# Reading a nanobody interface on a tail assembly chaperone

The target is a tail assembly chaperone, possibly just one domain of it.

Target sequence: MTNILTFDDLMAEVEETYKAIPFQGPTGEVFNLRALVLLPRHERKAILDAVKIVNDGESDADSQEDAIDAVLLAVADNANGFSAVLDALPLAAKAKLIKAWSEATQAPEA

The binder is a 117-residue nanobody, numbered sequentially rather than by an antibody scheme.

Starting sequence: QVQLVESGGGLVQAGGSLRLSCAASGINFEFVILAWYRQDPGKQRALVARITTLDRTEYDDSVKGRFTISRDNAKNTVHLQMNSLKPEDTAVYYCNAYFALLGVDYWGQGTQVTVSS

The two are predicted to dock like this:
Amino acid sequence: MTNILTFDDLMAEVEETYKAIPFQGPTGEVFNLRALVLLPRHERKAILDAVKIVNDGESDADSQEDAIDAVLLAVADNANGFSAVLDALPLAAKAKLIKAWSEATQAPEA
Amino acid sequence: QVQLVESGGGLVQAGGSLRLSCAASGINFEFVILAWYRQDPGKQRALVARITTLDRTEYDDSVKGRFTISRDNAKNTVHLQMNSLKPEDTAVYYCNAYFALLGVDYWGQGTQVTVSS
Repeated sequence: MTNILTFDDLMAEVEETYKAIPFQGPTGEVFNLRALVLLPRHERKAILDAVKIVNDGESDADSQEDAIDAVLLAVADNANGFSAVLDALPLAAKAKLIKAWSEATQAPEA
Repeated sequence: QVQLVESGGGLVQAGGSLRLSCAASGINFEFVILAWYRQDPGKQRALVARITTLDRTEYDDSVKGRFTISRDNAKNTVHLQMNSLKPEDTAVYYCNAYFALLGVDYWGQGTQVTVSS
């Protein structure tokens, strides 16, 4: 009938290609952690410095934790709810979470 | 300034062992995927072994059971234990680190491994 590419159809296609990773918080609520490419441009630009700090061998632990928090909050589909989850996690757990998220969503194509 | 420096290469008889090491500065190995590649003259670099940030490993079929990749994040190093070496394993071996969040590869200068008959 219609041959119009809609906004919703386009978003459904890209979300199927760049699947988010579900994370279940301590209350049972599921947060979807999106791939970076699905963030709006202004949000991706806002966390670029945080992304660089995650890998910086000279950053201190507090700066690294702030950077990990910033990245994870930006990719979560409910930042207000997810902020409480992050507040309950120690740095070692946050590090494991961003590594799992990165491996699942940002890994290279062979 | 990111630097990767390989060591542990050399000449060894077939059936022998070598342990390659790669030390890094300027990056935090905890958040990078680490790998060893080999290069034969006139060919592209080929993956030998990879270890993810979650310690999941992958090996080329020709080295499974003989080579073991490991990482030590506290020392910012990655190793390749090479056992039961064959003349076919002769190549230049390169350390690679990949930071997926920026899509950036870092490479060492390579170390020669030579396996004599």

The site comprises the target's helical surfaces around Val51 to Asn55 and Ala95 to Glu103, plus its C-terminal tail from Gln106. All structures and binding outcomes here are computer predictions, not measurements. Each design modifies the reference, meaning the best binder so far.

## 1. T53S and G103Q

Owing to T53S and G103Q, the modelled complex strengthens. In CDR2, Ser53 keeps threonine's contact with target Lys99 and adds hydrogen bonding to target Glu103. In CDR3, Gln103 reaches target Gln106 and bonds to its backbone, where glycine made no lasting contact. Either could explain the gain, and both enter the reference.

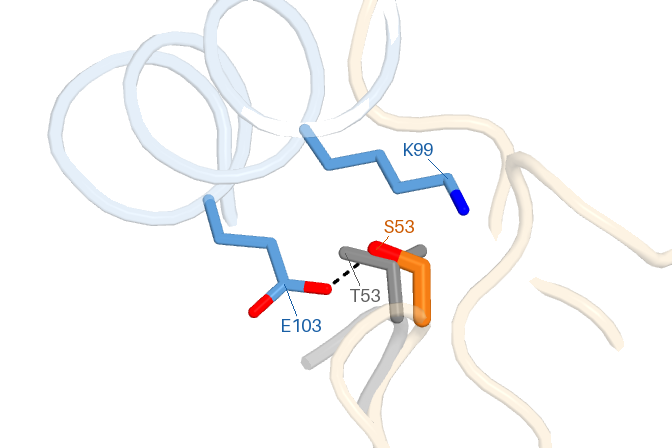
T53S beside target Lys99 and Glu103, with the old side chain gray, the new one orange and target residues blue. Throughout, dashed lines are the polar contacts of just the one model drawn; only those that persist from model to model count as bonds in the text.

## 2. E30H

Here is the call for E30H: predicted binding is sharply down. Glu30 in CDR1 lies against target Lys99 and forms a salt bridge with it, whereas histidine offers only a backbone hydrogen bond. Binder Arg56 also loses its salt bridge to target Glu103. Removing the negative charge probably matters.

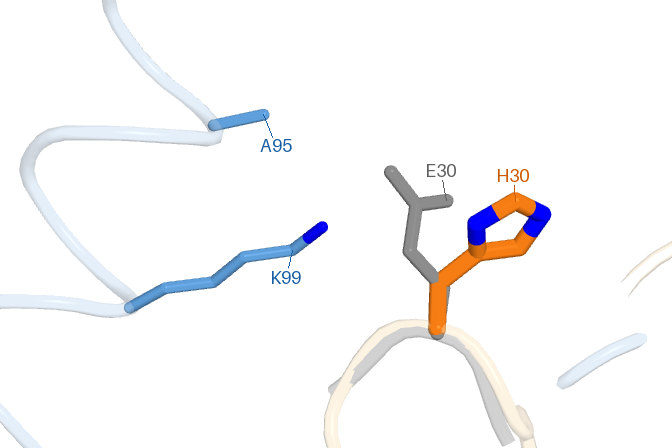
E30H with target Ala95 and Lys99.

## 3. L54V, Y98F and L101P

With L54V, Y98F and L101P, the binder is predicted to hold the target far less firmly, and no reliable pose emerges. Binder Leu54 covered target Lys99 and Ala100, Tyr98 bonded to the target's Gln106 backbone, and Leu101 met target Trp101. A shorter side chain, a missing hydroxyl or a proline-constrained CDR3 could each be responsible.

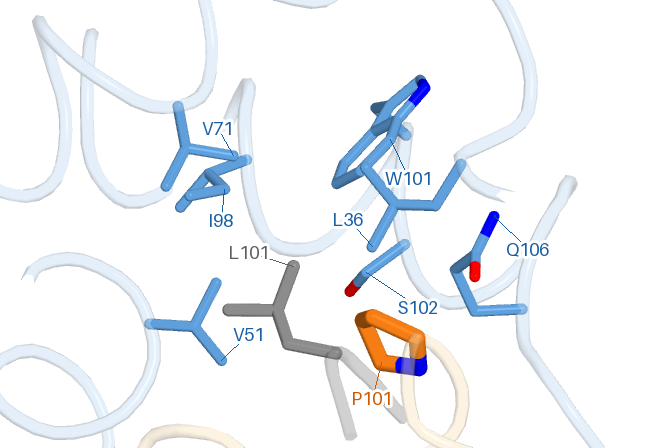
L101P laid onto the reference pose, near target Val51, Ile98, Trp101 and Ser102.

## 4. E30L

When E30L is introduced, the predicted complex is much weaker. Leucine only grazes target Lys99, and binder Arg56 again loses its salt bridge. Like histidine, a hydrocarbon side chain seems a poor replacement for an acid beside this lysine.

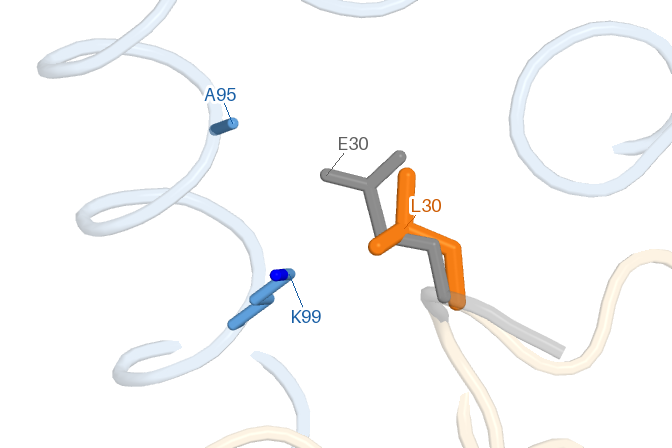
E30L with target Ala95 and Lys99.

## 5. N28D

In the N28D variant, the predicted interaction is greatly weakened, with no dependable placement. Asn28 in CDR1 touched target Gly57 and bonded backbone to backbone with target Asn55. Aspartate has nearly the same shape, so I suspect its charge, close to target Asp56 and Glu58, or the loss of the amide donor.

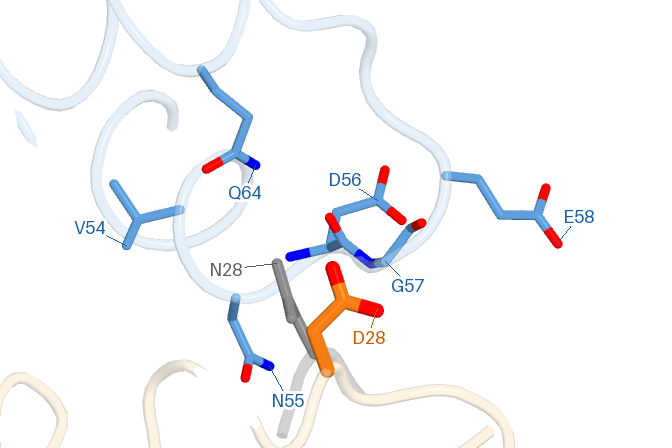
N28D overlaid on the reference pose, beside the target stretch from Val54 to Glu58.

## 6. F31L and I33V

Owing to F31L and I33V, the modelled complex weakens severely and its geometry becomes uncertain. In CDR1, Phe31 sat among target Val54, Ala95, Ile98 and Lys99, while Ile33 rested against target Glu103. Both replacements are smaller and may leave gaps, though their effects cannot be separated.

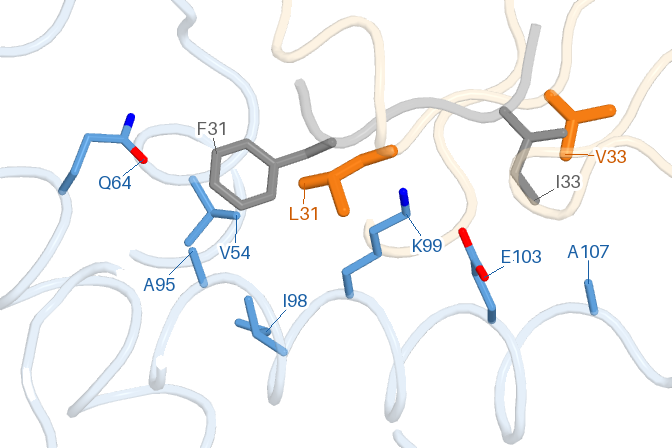
F31L and I33V with target Val54, Ala95, Ile98, Lys99 and Glu103.

## 7. R56Y

Here is the call for R56Y: predicted binding is essentially flat. Tyrosine gives up this CDR2 arginine's salt bridge to target Glu103 and makes no persistent contact itself. The bridge appears dispensable, so its loss is unlikely to explain the position 30 results. The reference keeps arginine.

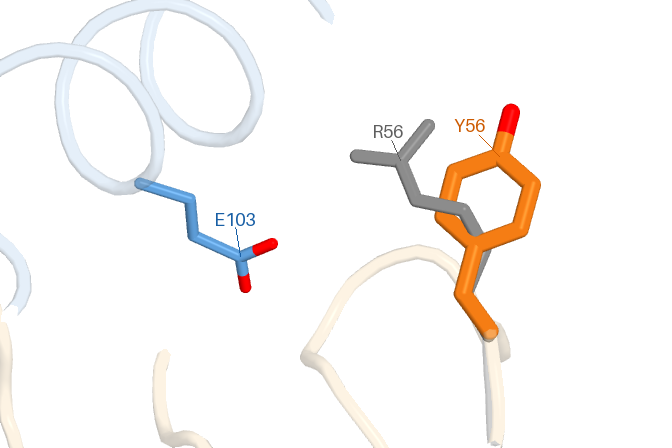
R56Y with target Glu103.

## 8. N28Y, F99Y and A100T

With N28Y, F99Y and A100T, the modelled grip is far looser, and no pose is convincing. Besides replacing Asn28, this design adds a hydroxyl where binder Phe99 met target Val51, Val54 and Asn55, and a branch where binder Ala100 met target Ser102 and Gln106. Crowding is plausible at any of these positions.

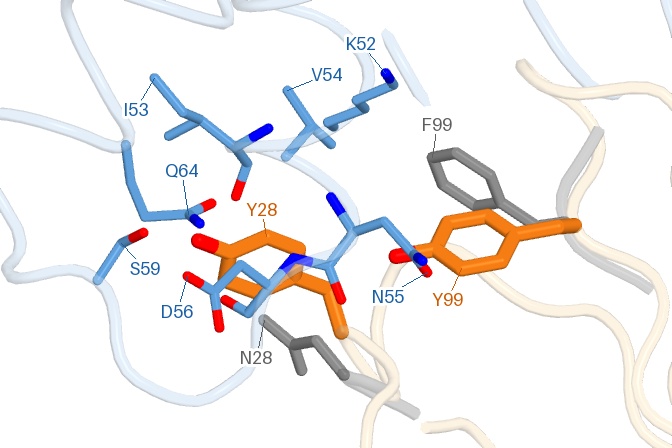
N28Y and F99Y laid onto the reference pose, near target Val54, Asn55 and Gln64.

## 9. V32H

When V32H is introduced, the predicted complex is tighter. Valine in CDR1 only brushed target Asn55, but histidine hydrogen-bonds to it, and binder Tyr106 now does too. Giving that amide polar partners seems to outweigh the lost contact between binder Leu101 and target Val54. This becomes the reference.

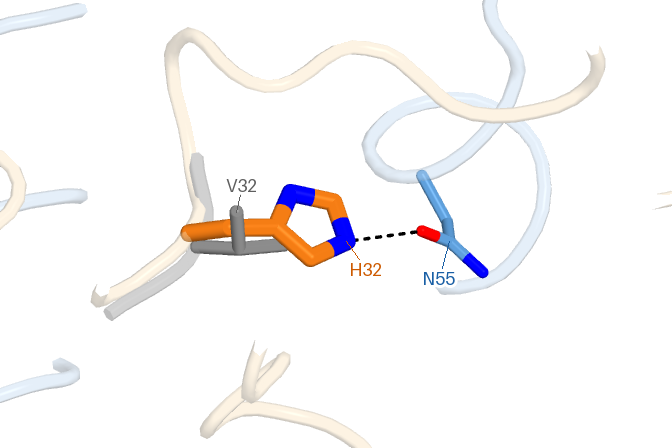
V32H with target Asn55.

## 10. S53W, L54W and Q103D

In the S53W, L54W and Q103D variant, the predicted interaction is much weakened, and the binder finds no clear position. Ser53 and Leu54 lay close against the target helix bearing Lys99, where tryptophans may not fit, and serine's hydroxyl is gone. Binder Gln103 only skimmed target Gln106, but its replacement could also contribute.

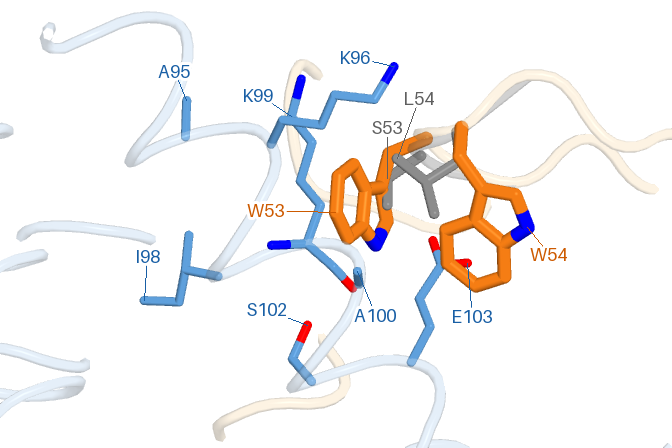
S53W and L54W overlaid on the reference pose, against target Lys96, Lys99, Ala100 and Glu103.

## 11. L54R, Q103S and Y106H

Owing to L54R, Q103S and Y106H, the modelled complex weakens greatly, leaving no trustworthy pose. Arginine would bring positive charge near target Lys96 and Lys99, while histidine may be too short to inherit binder Tyr106's bond to target Asn55. Neither these changes nor the shortening of binder Gln103 is isolated.

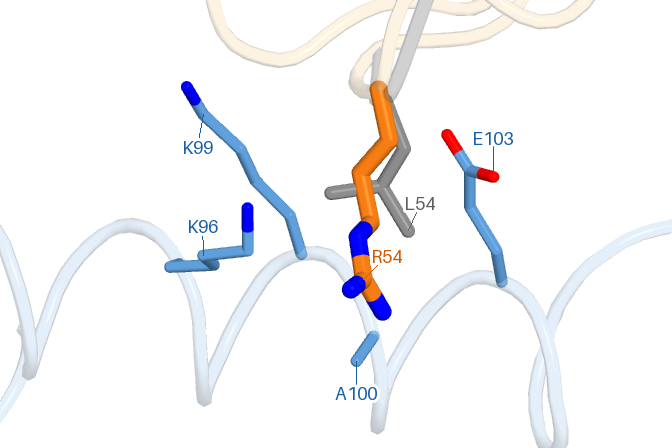
L54R laid onto the reference pose, with target Lys96, Lys99, Ala100 and Glu103.

## 12. E30D

Here is the call for E30D: predicted binding is down, though less steeply than with histidine or leucine. Aspartate retains the salt bridge to target Lys99 but loses glutamate's packing against it. In this background, both charge and reach seem to count.

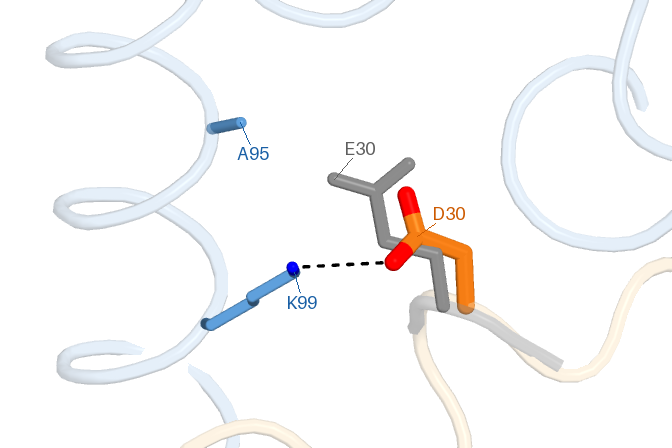
E30D with target Ala95 and Lys99.

## 13. F31Y and F99M

With F31Y and F99M, the predicted hold is far weaker and the pose unresolved. Both binder phenylalanines leaned on target Val54. Tyrosine would push a hydroxyl into the largely nonpolar surroundings of position 31, and methionine removes the flat ring at 99. Either could be costly.

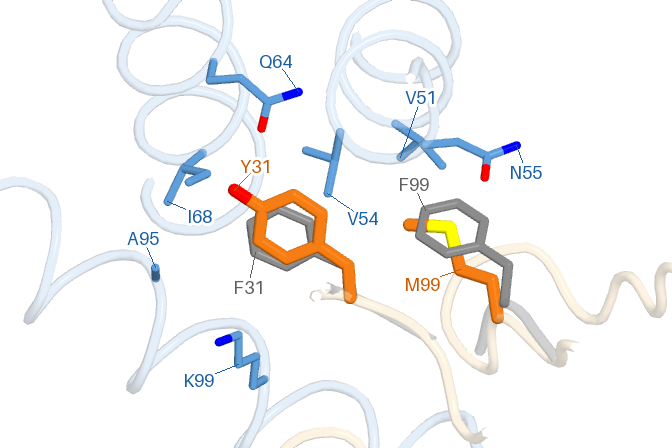
F31Y and F99M overlaid on the reference pose, near target Val51, Val54, Ile68 and Ala95.

## 14. F31G and S53Y

When F31G and S53Y are introduced, the predicted complex is much weaker, again without a credible pose. Glycine would vacate the space between target Val54 and Ile98, while tyrosine puts a large ring where serine bonded to target Glu103. A cavity, a clash or both may be at work.

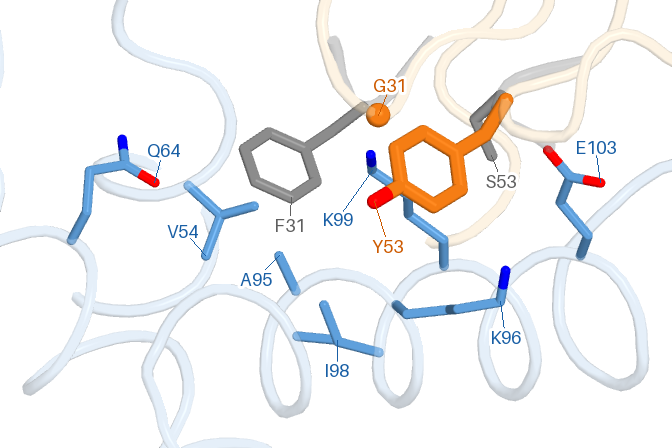
F31G and S53Y laid onto the reference pose, with target Val54, Ile98, Lys99 and Glu103.

## 15. D105H

In the D105H variant, the predicted interaction is about the same. Asp105 in CDR3 had no regular target partner, and histidine just brushes target Glu109, while binder Leu101 loses touch with target Val51. The position looks peripheral, and the reference stands.

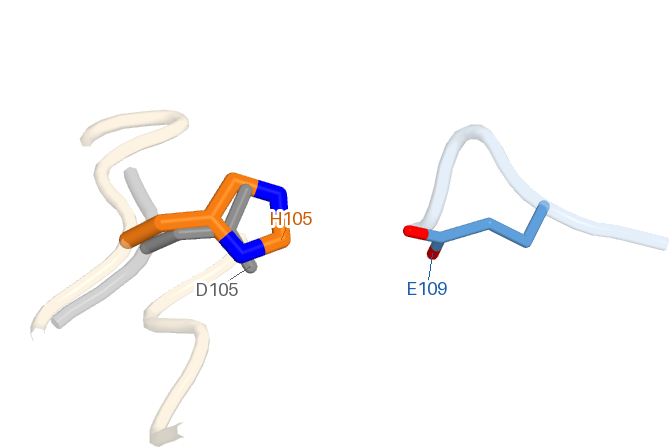
D105H with target Glu109.

## 16. E30D, L34M and D105H

Owing to E30D, L34M and D105H together, the modelled complex strengthens. Asp30 now only grazes target Lys99, His105 skims target Pro108 and Glu109, and position 34 stays out of contact. Binder Asn28, however, gains hydrogen bonds to target Val54 and Asn55.

Alone, E30D was unfavorable and D105H neutral, so Met34 or the combination may reseat CDR1; their direct contacts do not explain the gain. All three enter the reference.

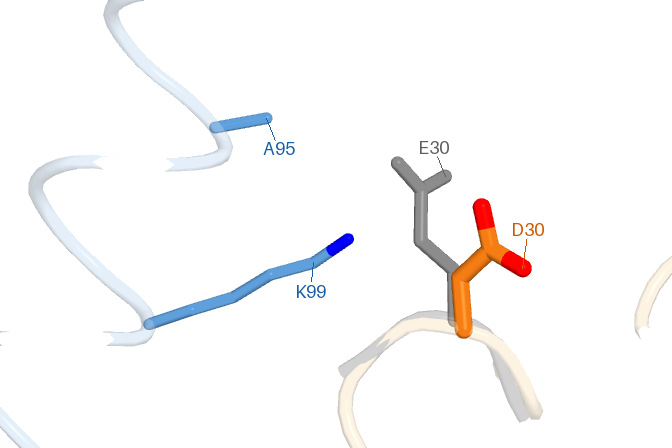
E30D with target Ala95 and Lys99.

## 17. T52I and F99R

Here is the call for T52I and F99R: predicted binding is far down, with no settled pose. Binder Thr52 hardly reached target Glu103, whereas Phe99 lay against target Val54 and Asn55. Placing a charge against valine is the more obvious suspect, but isoleucine cannot be cleared.

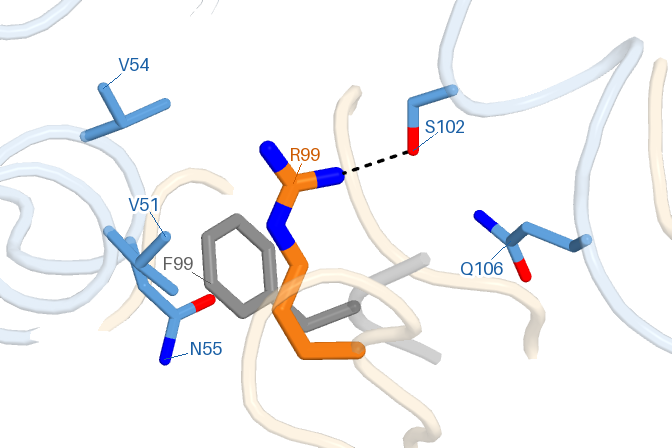
F99R with target Val51, Val54, Asn55, Ser102 and Gln106.

## 18. I33N, T52D and L54F

With I33N, T52D and L54F, the binder is expected to hold much less firmly. Asn33 loses isoleucine's snug fit against target Glu103 and Pro108, and Asp52 sets a like charge beside that glutamate. Phe54 trades contact with target Lys96 for Glu103. Repulsion and poorer packing may both contribute.

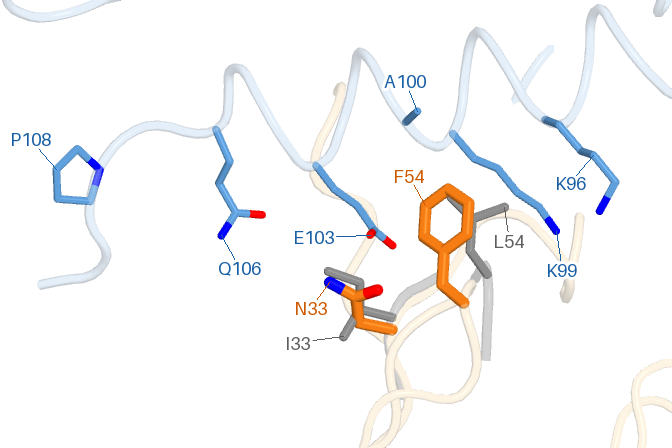
I33N and L54F with target Lys96, Lys99, Glu103 and Pro108.

## 19. F31M and Y106F

When F31M and Y106F are introduced, the predicted complex is far weaker. Met31 still meets target Val54, Ile98 and Lys99 but misses Ile68 and Ala95, which the ring reached. Binder Phe106 lacks the hydroxyl that bonded to target Asn55. Either loss could account for the drop.

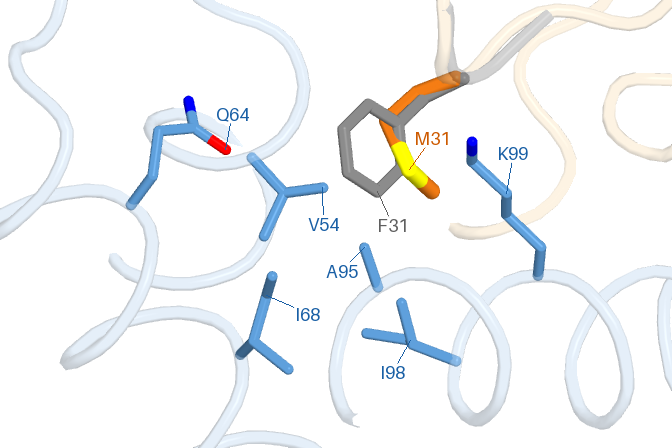
F31M with target Val54, Ile68, Ala95, Ile98 and Lys99.

## What this target wants

Design 16 is the best overall, carrying E30D, V32H, L34M, T53S, G103Q and D105H. Its interface is modelled with confidence, and its predicted binding is far better than the starting nanobody's.

Final sequence: QVQLVESGGGLVQAGGSLRLSCAASGINFDFHIMAWYRQDPGKQRALVARITSLDRTEYDDSVKGRFTISRDNAKNTVHLQMNSLKPEDTAVYYCNAYFALLQVHYWGQGTQVTVSS

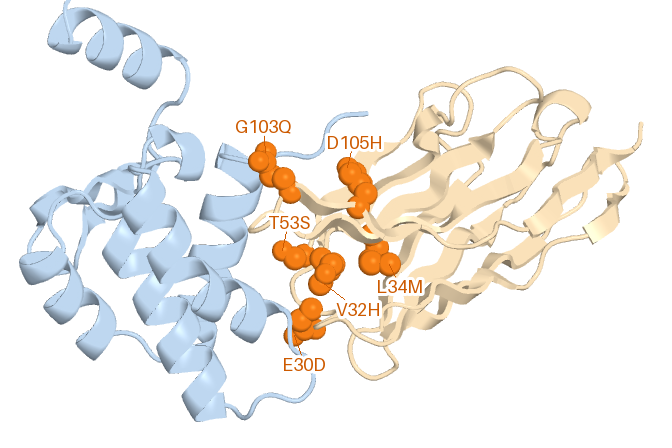
The final complex, with the target pale blue, the binder pale orange and side chains that differ from the start as orange spheres.

The predictions favor a nonpolar center, with binder Phe31, Phe99 and Leu101 gathered around target Val54, and Leu54 against the helix bearing target Lys99. Every design replacing one of these fared much worse, though always alongside other substitutions.

Around that center they favor neutral hydrogen-bonding groups: binder Asn28, His32 and Tyr106 at target Asn55, a small Ser53 at target Glu103, and Tyr98 at the target's Gln106 backbone. Binder position 30 prefers an acid, although the best design does without its salt bridge, and positions 56 and 105 appear more tolerant.

The clearest things to avoid are aspartate at binder position 28 and loss of the acid at 30. On weaker evidence from combined substitutions, the predictions also discourage bulky rings at 53 and 54, an acid at 52 and a charge at 99.